Q: A methionine sits in a loop of the target, Barwin-like endoglucanase from Conidiobolus coronatus, and a nanobody is modelled against it.

The target sequence: MRLISLLSTLLSSNYTIAASIGELKGSQLISWLNYQNMDSNSKQSPPSCGYDYSKLDLNRVTAVEGLNKSQCGACLKVTNPTSNNEVYVLVIDMGGKGLDLSESSYTKLFNTTDQPLRAEWETVDNSFCDGILKY

The starting nanobody: QVQLVESGGGLVQPGGSLRLSCAASGFDIGYMKFNWYRQVPGQGLEWVTSIYGDDWVQYADSVKGRFTVSRDNPKSTVSLQMNSLKPEDTGVYYCMAKRGRFNPAYHWGQGTQVTVSS

Predicted complex (target, then binder):
Amino acid sequence: MRLISLLSTLLSSNYTIAASIGELKGSQLISWLNYQNMDSNSKQSPPSCGYDYSKLDLNRVTAVEGLNKSQCGACLKVTNPTSNNEVYVLVIDMGGKGLDLSESSYTKLFNTTDQPLRAEWETVDNSFCDGILKY
Amino acid sequence: QVQLVESGGGLVQPGGSLRLSCAASGFDIGYMKFNWYRQVPGQGLEWVTSIYGDDWVQYADSVKGRFTVSRDNPKSTVSLQMNSLKPEDTGVYYCMAKRGRFNPAYHWGQGTQVTVSS
Repeated sequence: MRLISLLSTLLSSNYTIAASIGELKGSQLISWLNYQNMDSNSKQSPPSCGYDYSKLDLNRVTAVEGLNKSQCGACLKVTNPTSNNEVYVLVIDMGGKGLDLSESSYTKLFNTTDQPLRAEWETVDNSFCDGILKY
Repeated sequence: QVQLVESGGGLVQPGGSLRLSCAASGFDIGYMKFNWYRQVPGQGLEWVTSIYGDDWVQYADSVKGRFTVSRDNPKSTVSLQMNSLKPEDTGVYYCMAKRGRFNPAYHWGQGTQVTVSS
């Protein structure tokens, strides 16, 4: 069934066979990376999910601790539980601890980048991440 | 703290094989992504391969099918099996490990020379 199941509107336009995106859920202190200003050595190494960095909105991406391959391309709602601020980000890479959000999304979520802060996240419909993957 | 030491380089004829090793110490390396880079004479660094976990690997097109990366977490080592070597594979091979921002350093070894020459 899951090999032939219908996917979200975004994913079904990109696949000829049924696939499922593995769900993610978590609550932890998280960190960030400056994906837009990576040094040249870091840029050469593709993200684990195999995306081309030049085809991503690098303001709206994340890495995930302990990522499984099936979770690549998941859309996460990430919430600051204190303020209820939220961001929607595409999973592109394996990470260190919790999440490594793009710096822009982290700043939108917390209004600071000075320390690790607790966030909660869960997979949502991929339409919330429309436009992150270009082309 | 984190230290990476490459070994296994040497001189080999075209078509030959070498196995490089990267010994890691200092941190729990289970969650780190390991990379091999090479510095080809007259050029900058070139990414060669990455490994996360046991079987999540990526290769540069120039080495795909010829090189195999693997890791042995109990021994804290990452290996690069290089087959069908060509003169253009000549260079200094560096192991690099990285993790997230709050342990932000990516860690480089000192490199090991690979020379492919008849």

What surrounds that methionine?

A: Near target M94 lie the S45–S48 loop and the stretch around K69. Numbering runs sequentially along each chain, without an antibody scheme. Every structure and binding effect here comes from prediction, not laboratory testing.

Q: The first candidate is D55E in the binder's CDR2, where the aspartate's backbone hydrogen-bonds to target K69. Does it enhance affinity, reduce it or neither?

A: It is predicted to reduce it. E55 only grazes K69, and binder W56 loses its hydrogen bond to target S48. The longer side chain may fit this loop poorly.

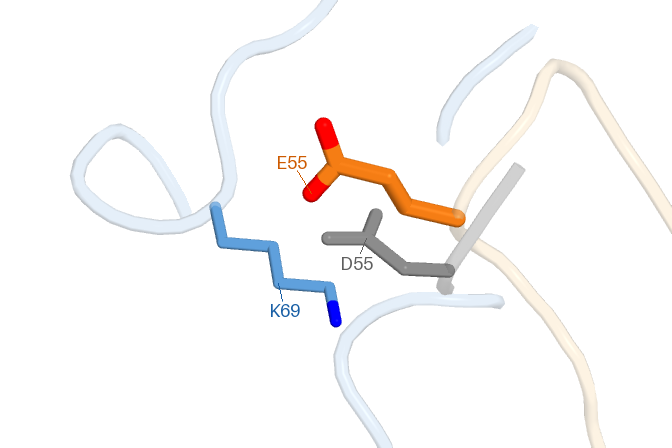
D55E beside target K69, with the old side chain gray, the new one orange and target residues blue. Throughout, dashed lines are the polar contacts of just the one model drawn; the text follows the consensus of the predictions, so the two can differ.

Q: Y52 in CDR2 rests against target M94. After Y52W, does binding go down?

A: Yes, predicted binding falls. W52 touches target S48 and M94, but binder K33 loses M94 and W56 loses its S48 hydrogen bond. The larger ring probably crowds its neighbours.

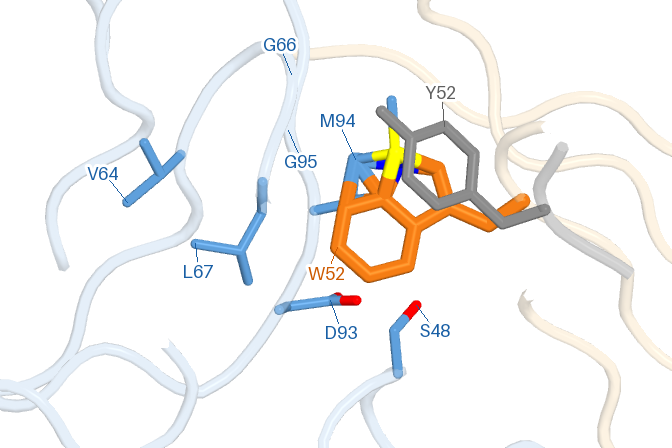
Y52W among target residues including S48, D93 and M94.

Q: G100 in CDR3 only brushes target L33, G96 and D100. Does the G100L variant hold on more tightly?

A: Seemingly yes, by prediction, and it becomes the best design so far. The pose shifts and L100 lies against target M94 and G95, though binder K33 gives up a salt bridge to target D93. Leucine may add nonpolar contact and steady the loop.

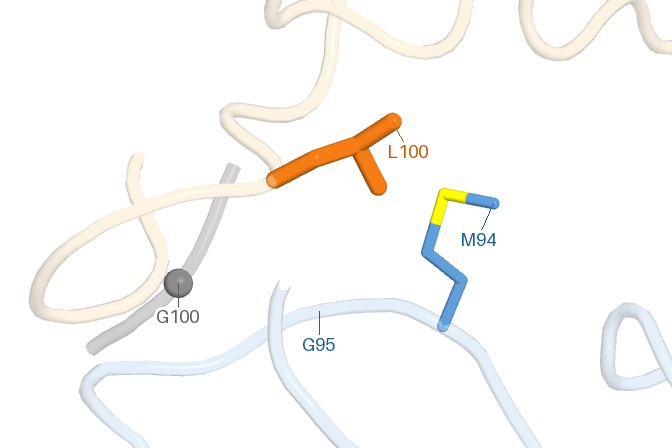
G100L beside target M94 and G95, with the old binder overlaid on the new pose.

Q: D54 in CDR2 has no lasting target contact. Should I expect D54F to leave binding intact?

A: Expect a large change for the worse. F54 finds no partner either, while binder Y52 and D55 lose hydrogen bonds to the target. The effect looks indirect, perhaps through loop shape.

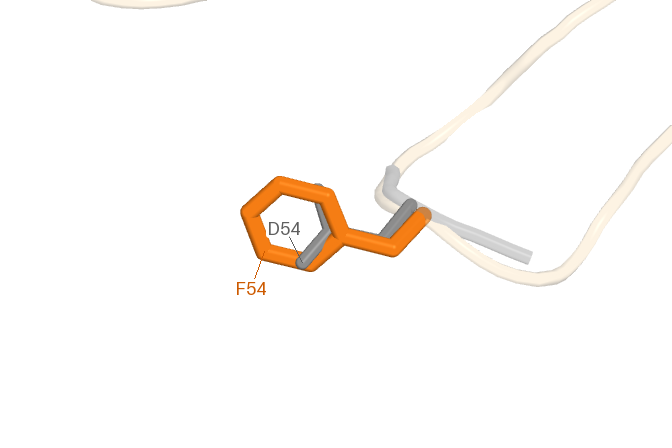
D54F, with the old binder overlaid on the new pose and no target residue near enough to draw.

Q: W56 in CDR2 hydrogen-bonds to the target's S48 backbone and touches S48, L67, N68, K69, C72 and M94. Does W56F make a weaker binder?

A: Yes, much weaker in the prediction. Phenylalanine lacks the ring NH for that bond and loses N68 and C72. In this design, the smaller ring apparently fills the site less well.

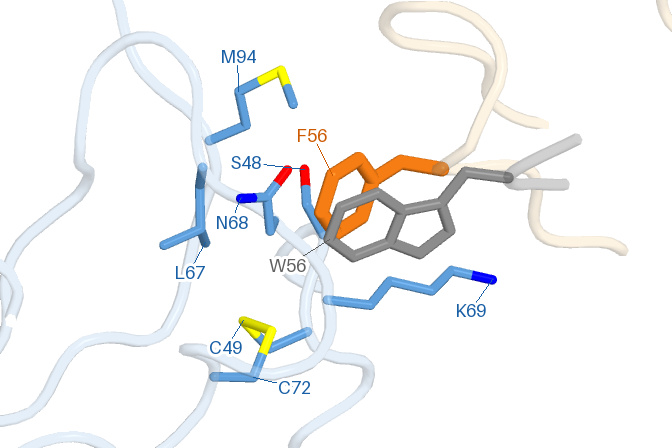
W56F among target S48, C49, L67, N68, K69, C72 and M94.

Q: In CDR3, R101 now forms a salt bridge with target E65, F102 grazes G96 and K97, and N103 grazes S31. How would you categorise R101L, F102L and N103T together?

A: As affinity-reducing, in the model. L101 makes a backbone hydrogen bond with target K97, L102 meets L29, I30, K97 and P116, and T103 still skims S31. However, the salt bridge goes, as do binder K33's bond to target S45 and Y52's to S48. No single substitution can be blamed.

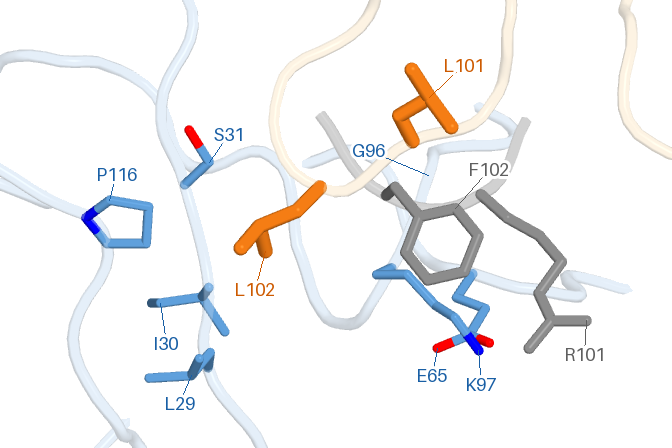
R101L and F102L near target L29, I30, E65, K97 and P116.

Q: G53 in CDR2 makes no steady target contact. Does binding drop after G53V?

A: Yes, it is computed to drop. V53 gains no contact, the pose moves, and binder D55 and R101 lose their links to target K69 and E65. The loop may need glycine's backbone freedom.

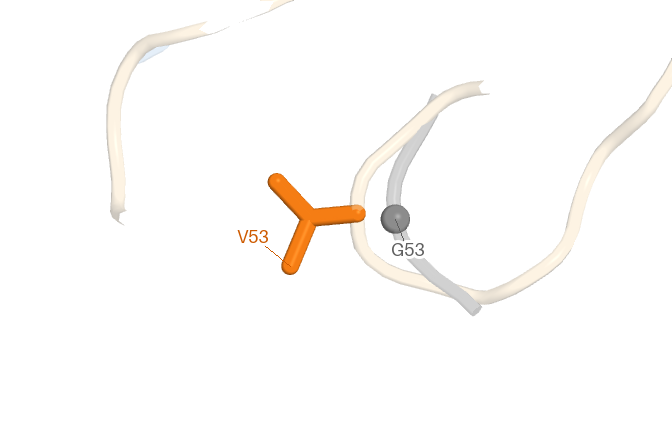
G53V, with the old binder overlaid on the new pose and no target residue within drawing range.

Q: Binder D55 still has its backbone bond to target K69. Does D55P grip more tightly?

A: Seemingly not; the predicted grip stays similar, so the best design so far stands. Proline loses that bond, while binder F102 gains target S31 and P116. The bond appears dispensable, and compactness may matter more.

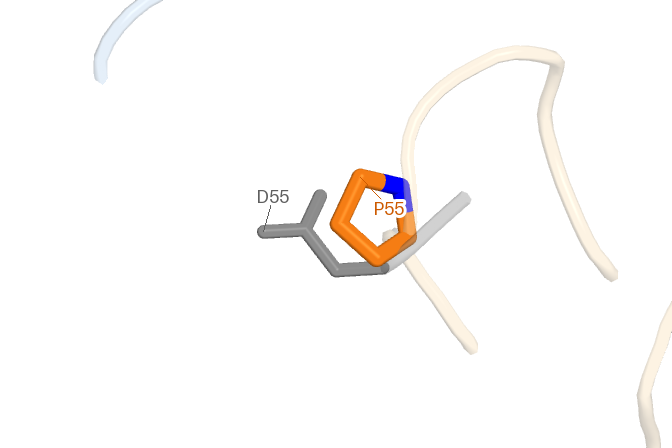
D55P, with the old binder overlaid on the new pose and no target residue close enough to show.

Q: Binder R101 pairs with target E65. Will R101N leave binding intact or change it?

A: It should leave predicted binding about intact, and is not kept. N101 merely brushes target G96 and K97. The salt bridge probably adds little, as is common for exposed charge pairs.

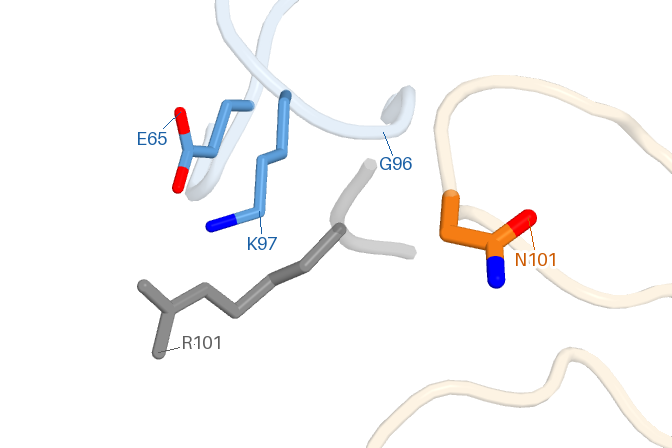
R101N near target E65, G96 and K97.

Q: Binder L100 sits against target M94 and G95. Does L100V weaken binding?

A: No, modelled binding is about unchanged, and leucine stays. The pose shifts and V100 only skims target G96 and D100, while binder Y37, Q58 and R101 gain contacts. Leucine's particular packing therefore seems replaceable.

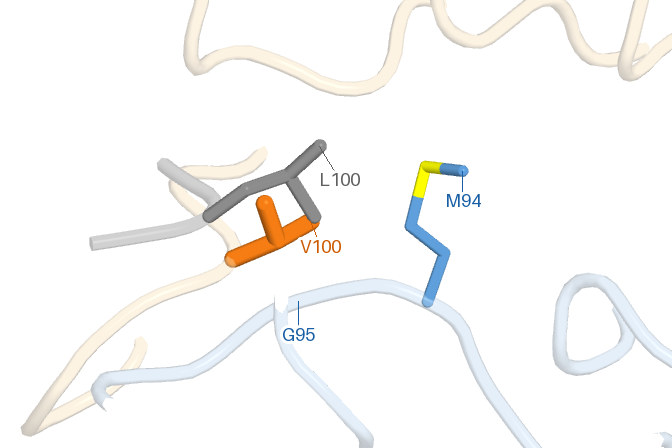
L100V beside target M94 and G95, with the old binder overlaid on the new pose.

Q: N35 in CDR1 grazes target S45, L100 touches M94 and G95, and P104 in CDR3 grazes target D100. Which category fits N35T, L100R and P104L together?

A: Strongly affinity-reducing, by prediction. The model cannot place this variant with confidence, so its contacts offer no explanation and the three effects cannot be separated.

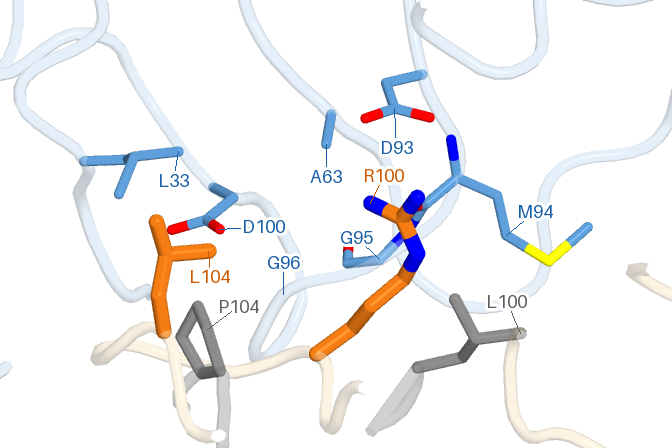
L100R and P104L overlaid on the earlier design's pose, near target L33, M94, G95 and D100.

Q: Binder Y52 now touches target S48 and M94, and hydrogen-bonds to D93 and the S48 backbone. Does binding fall with Y52T?

A: No, predicted binding rises, making this the best design so far. T52 keeps only M94, the pose shifts, and binder F102 gains target S31, W32 and Q115. Given tryptophan's result, a smaller residue probably lets the binder settle better.

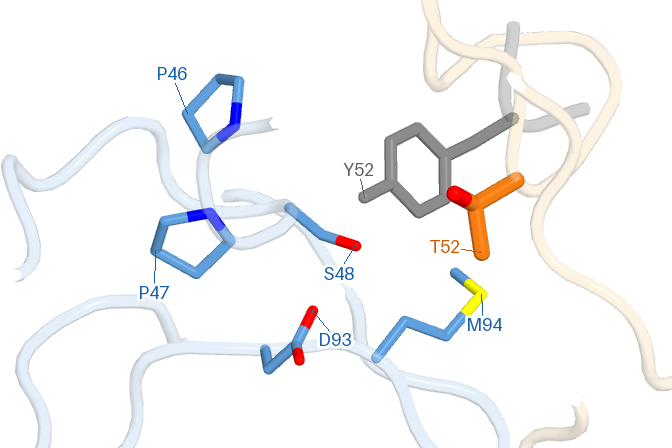
Y52T near target P46, P47, S48, D93 and M94.

Q: K33 in CDR1 hydrogen-bonds to the backbone of target P46. Does K33D hold the target more tightly?

A: Seemingly not; its predicted grip loosens sharply. D33 has no stable contact, and binder T52 loses target M94. Aspartate cannot donate a hydrogen bond to a backbone carbonyl, and nearby target D93 may repel it.

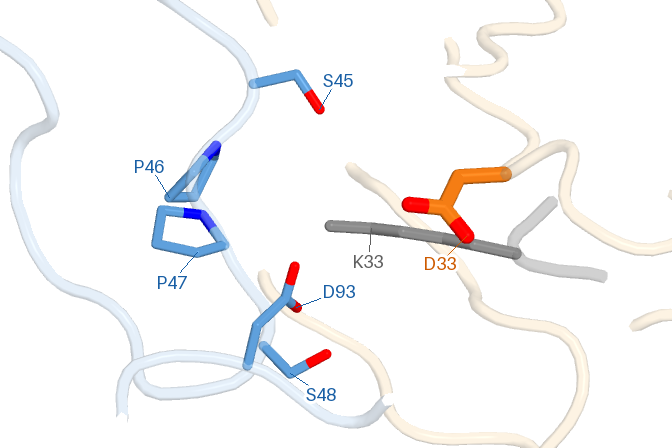
K33D beside target S45, P46, P47, S48 and D93.

Q: Binder D55 retains its backbone bond to target K69. Should I expect D55R to change binding?

A: Yes, the predicted change is much for the worse. R55 makes no lasting contact. Proline lost the same bond harmlessly, so length, as with glutamate, and positive charge near K69 are likelier causes.

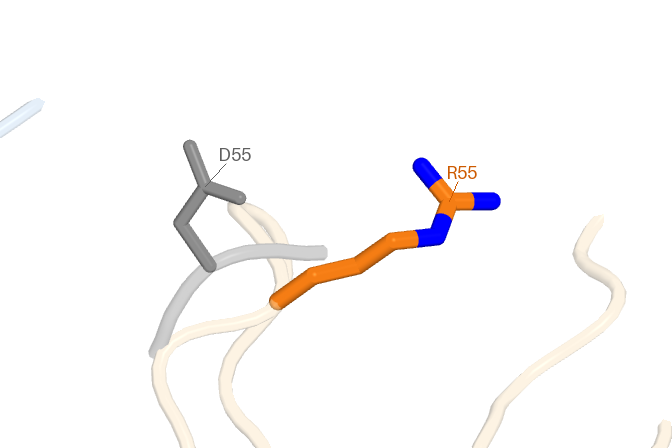
D55R, with the old binder overlaid on the new pose and no target residue near enough to appear.

Q: Binder W56 touches target S48, L67, N68, K69, C72 and M94; Q58 touches S48 and hydrogen-bonds to the P47 backbone; R101 grazes L33. Do W56F, Q58N and R101V together make a weaker binder?

A: No, a stronger one by prediction, and all three are kept. F56 retains those contacts and adds target C49. N58 touches P46 and bonds to the S48 backbone, V101 brushes G96, and binder F102 gains L29 and I30. W56F alone fared badly in an earlier design, so its effect probably depends on its neighbours, and no one substitution earns the credit.

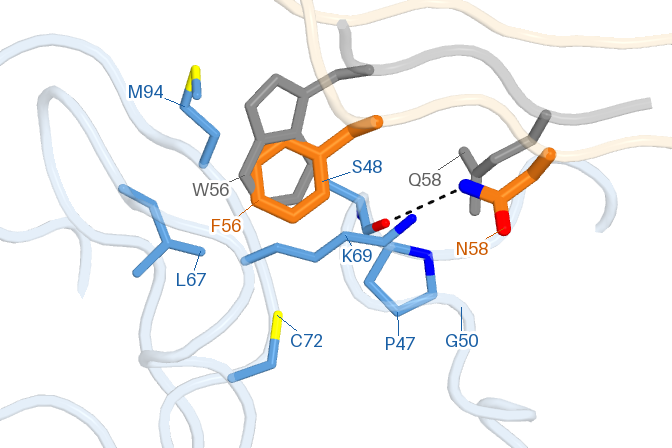
W56F and Q58N among target P47, S48, L67, K69, C72 and M94.

Q: Which design is best overall?

A: That last candidate, carrying Y52T, W56F, Q58N, G100L and R101V. Its interface is modelled with confidence, and its predicted binding is far better than the starting design's.

Its sequence: QVQLVESGGGLVQPGGSLRLSCAASGFDIGYMKFNWYRQVPGQGLEWVTSITGDDFVNYADSVKGRFTVSRDNPKSTVSLQMNSLKPEDTGVYYCMAKRLVFNPAYHWGQGTQVTVSS

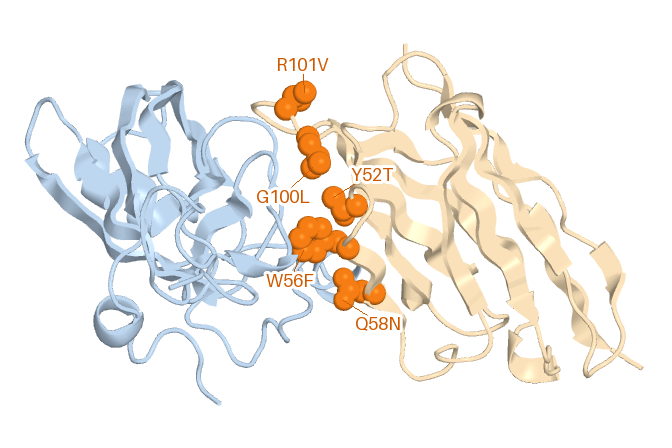
The final complex, with the target pale blue, the binder pale orange and side chains that differ from the start as orange spheres.

Q: What does this target want from a binder?

A: The predictions favor covering target M94 with a small residue at binder position 52, an aromatic at 56 that also reaches L67–C72, and leucine at 100, where valine did about as well. The target's S45–S48 loop suits hydrogen-bonding side chains, here binder K33, N35, T52 and N58. Framework Y37, L45 and W47 hold target N41–P46, while binder F102 covers target L29–S31, K97 and P116. Binder position 101 needs no charge. The predictions disfavor aspartate at binder position 33, tryptophan at 52, valine at 53, phenylalanine at 54 and long charged side chains at 55.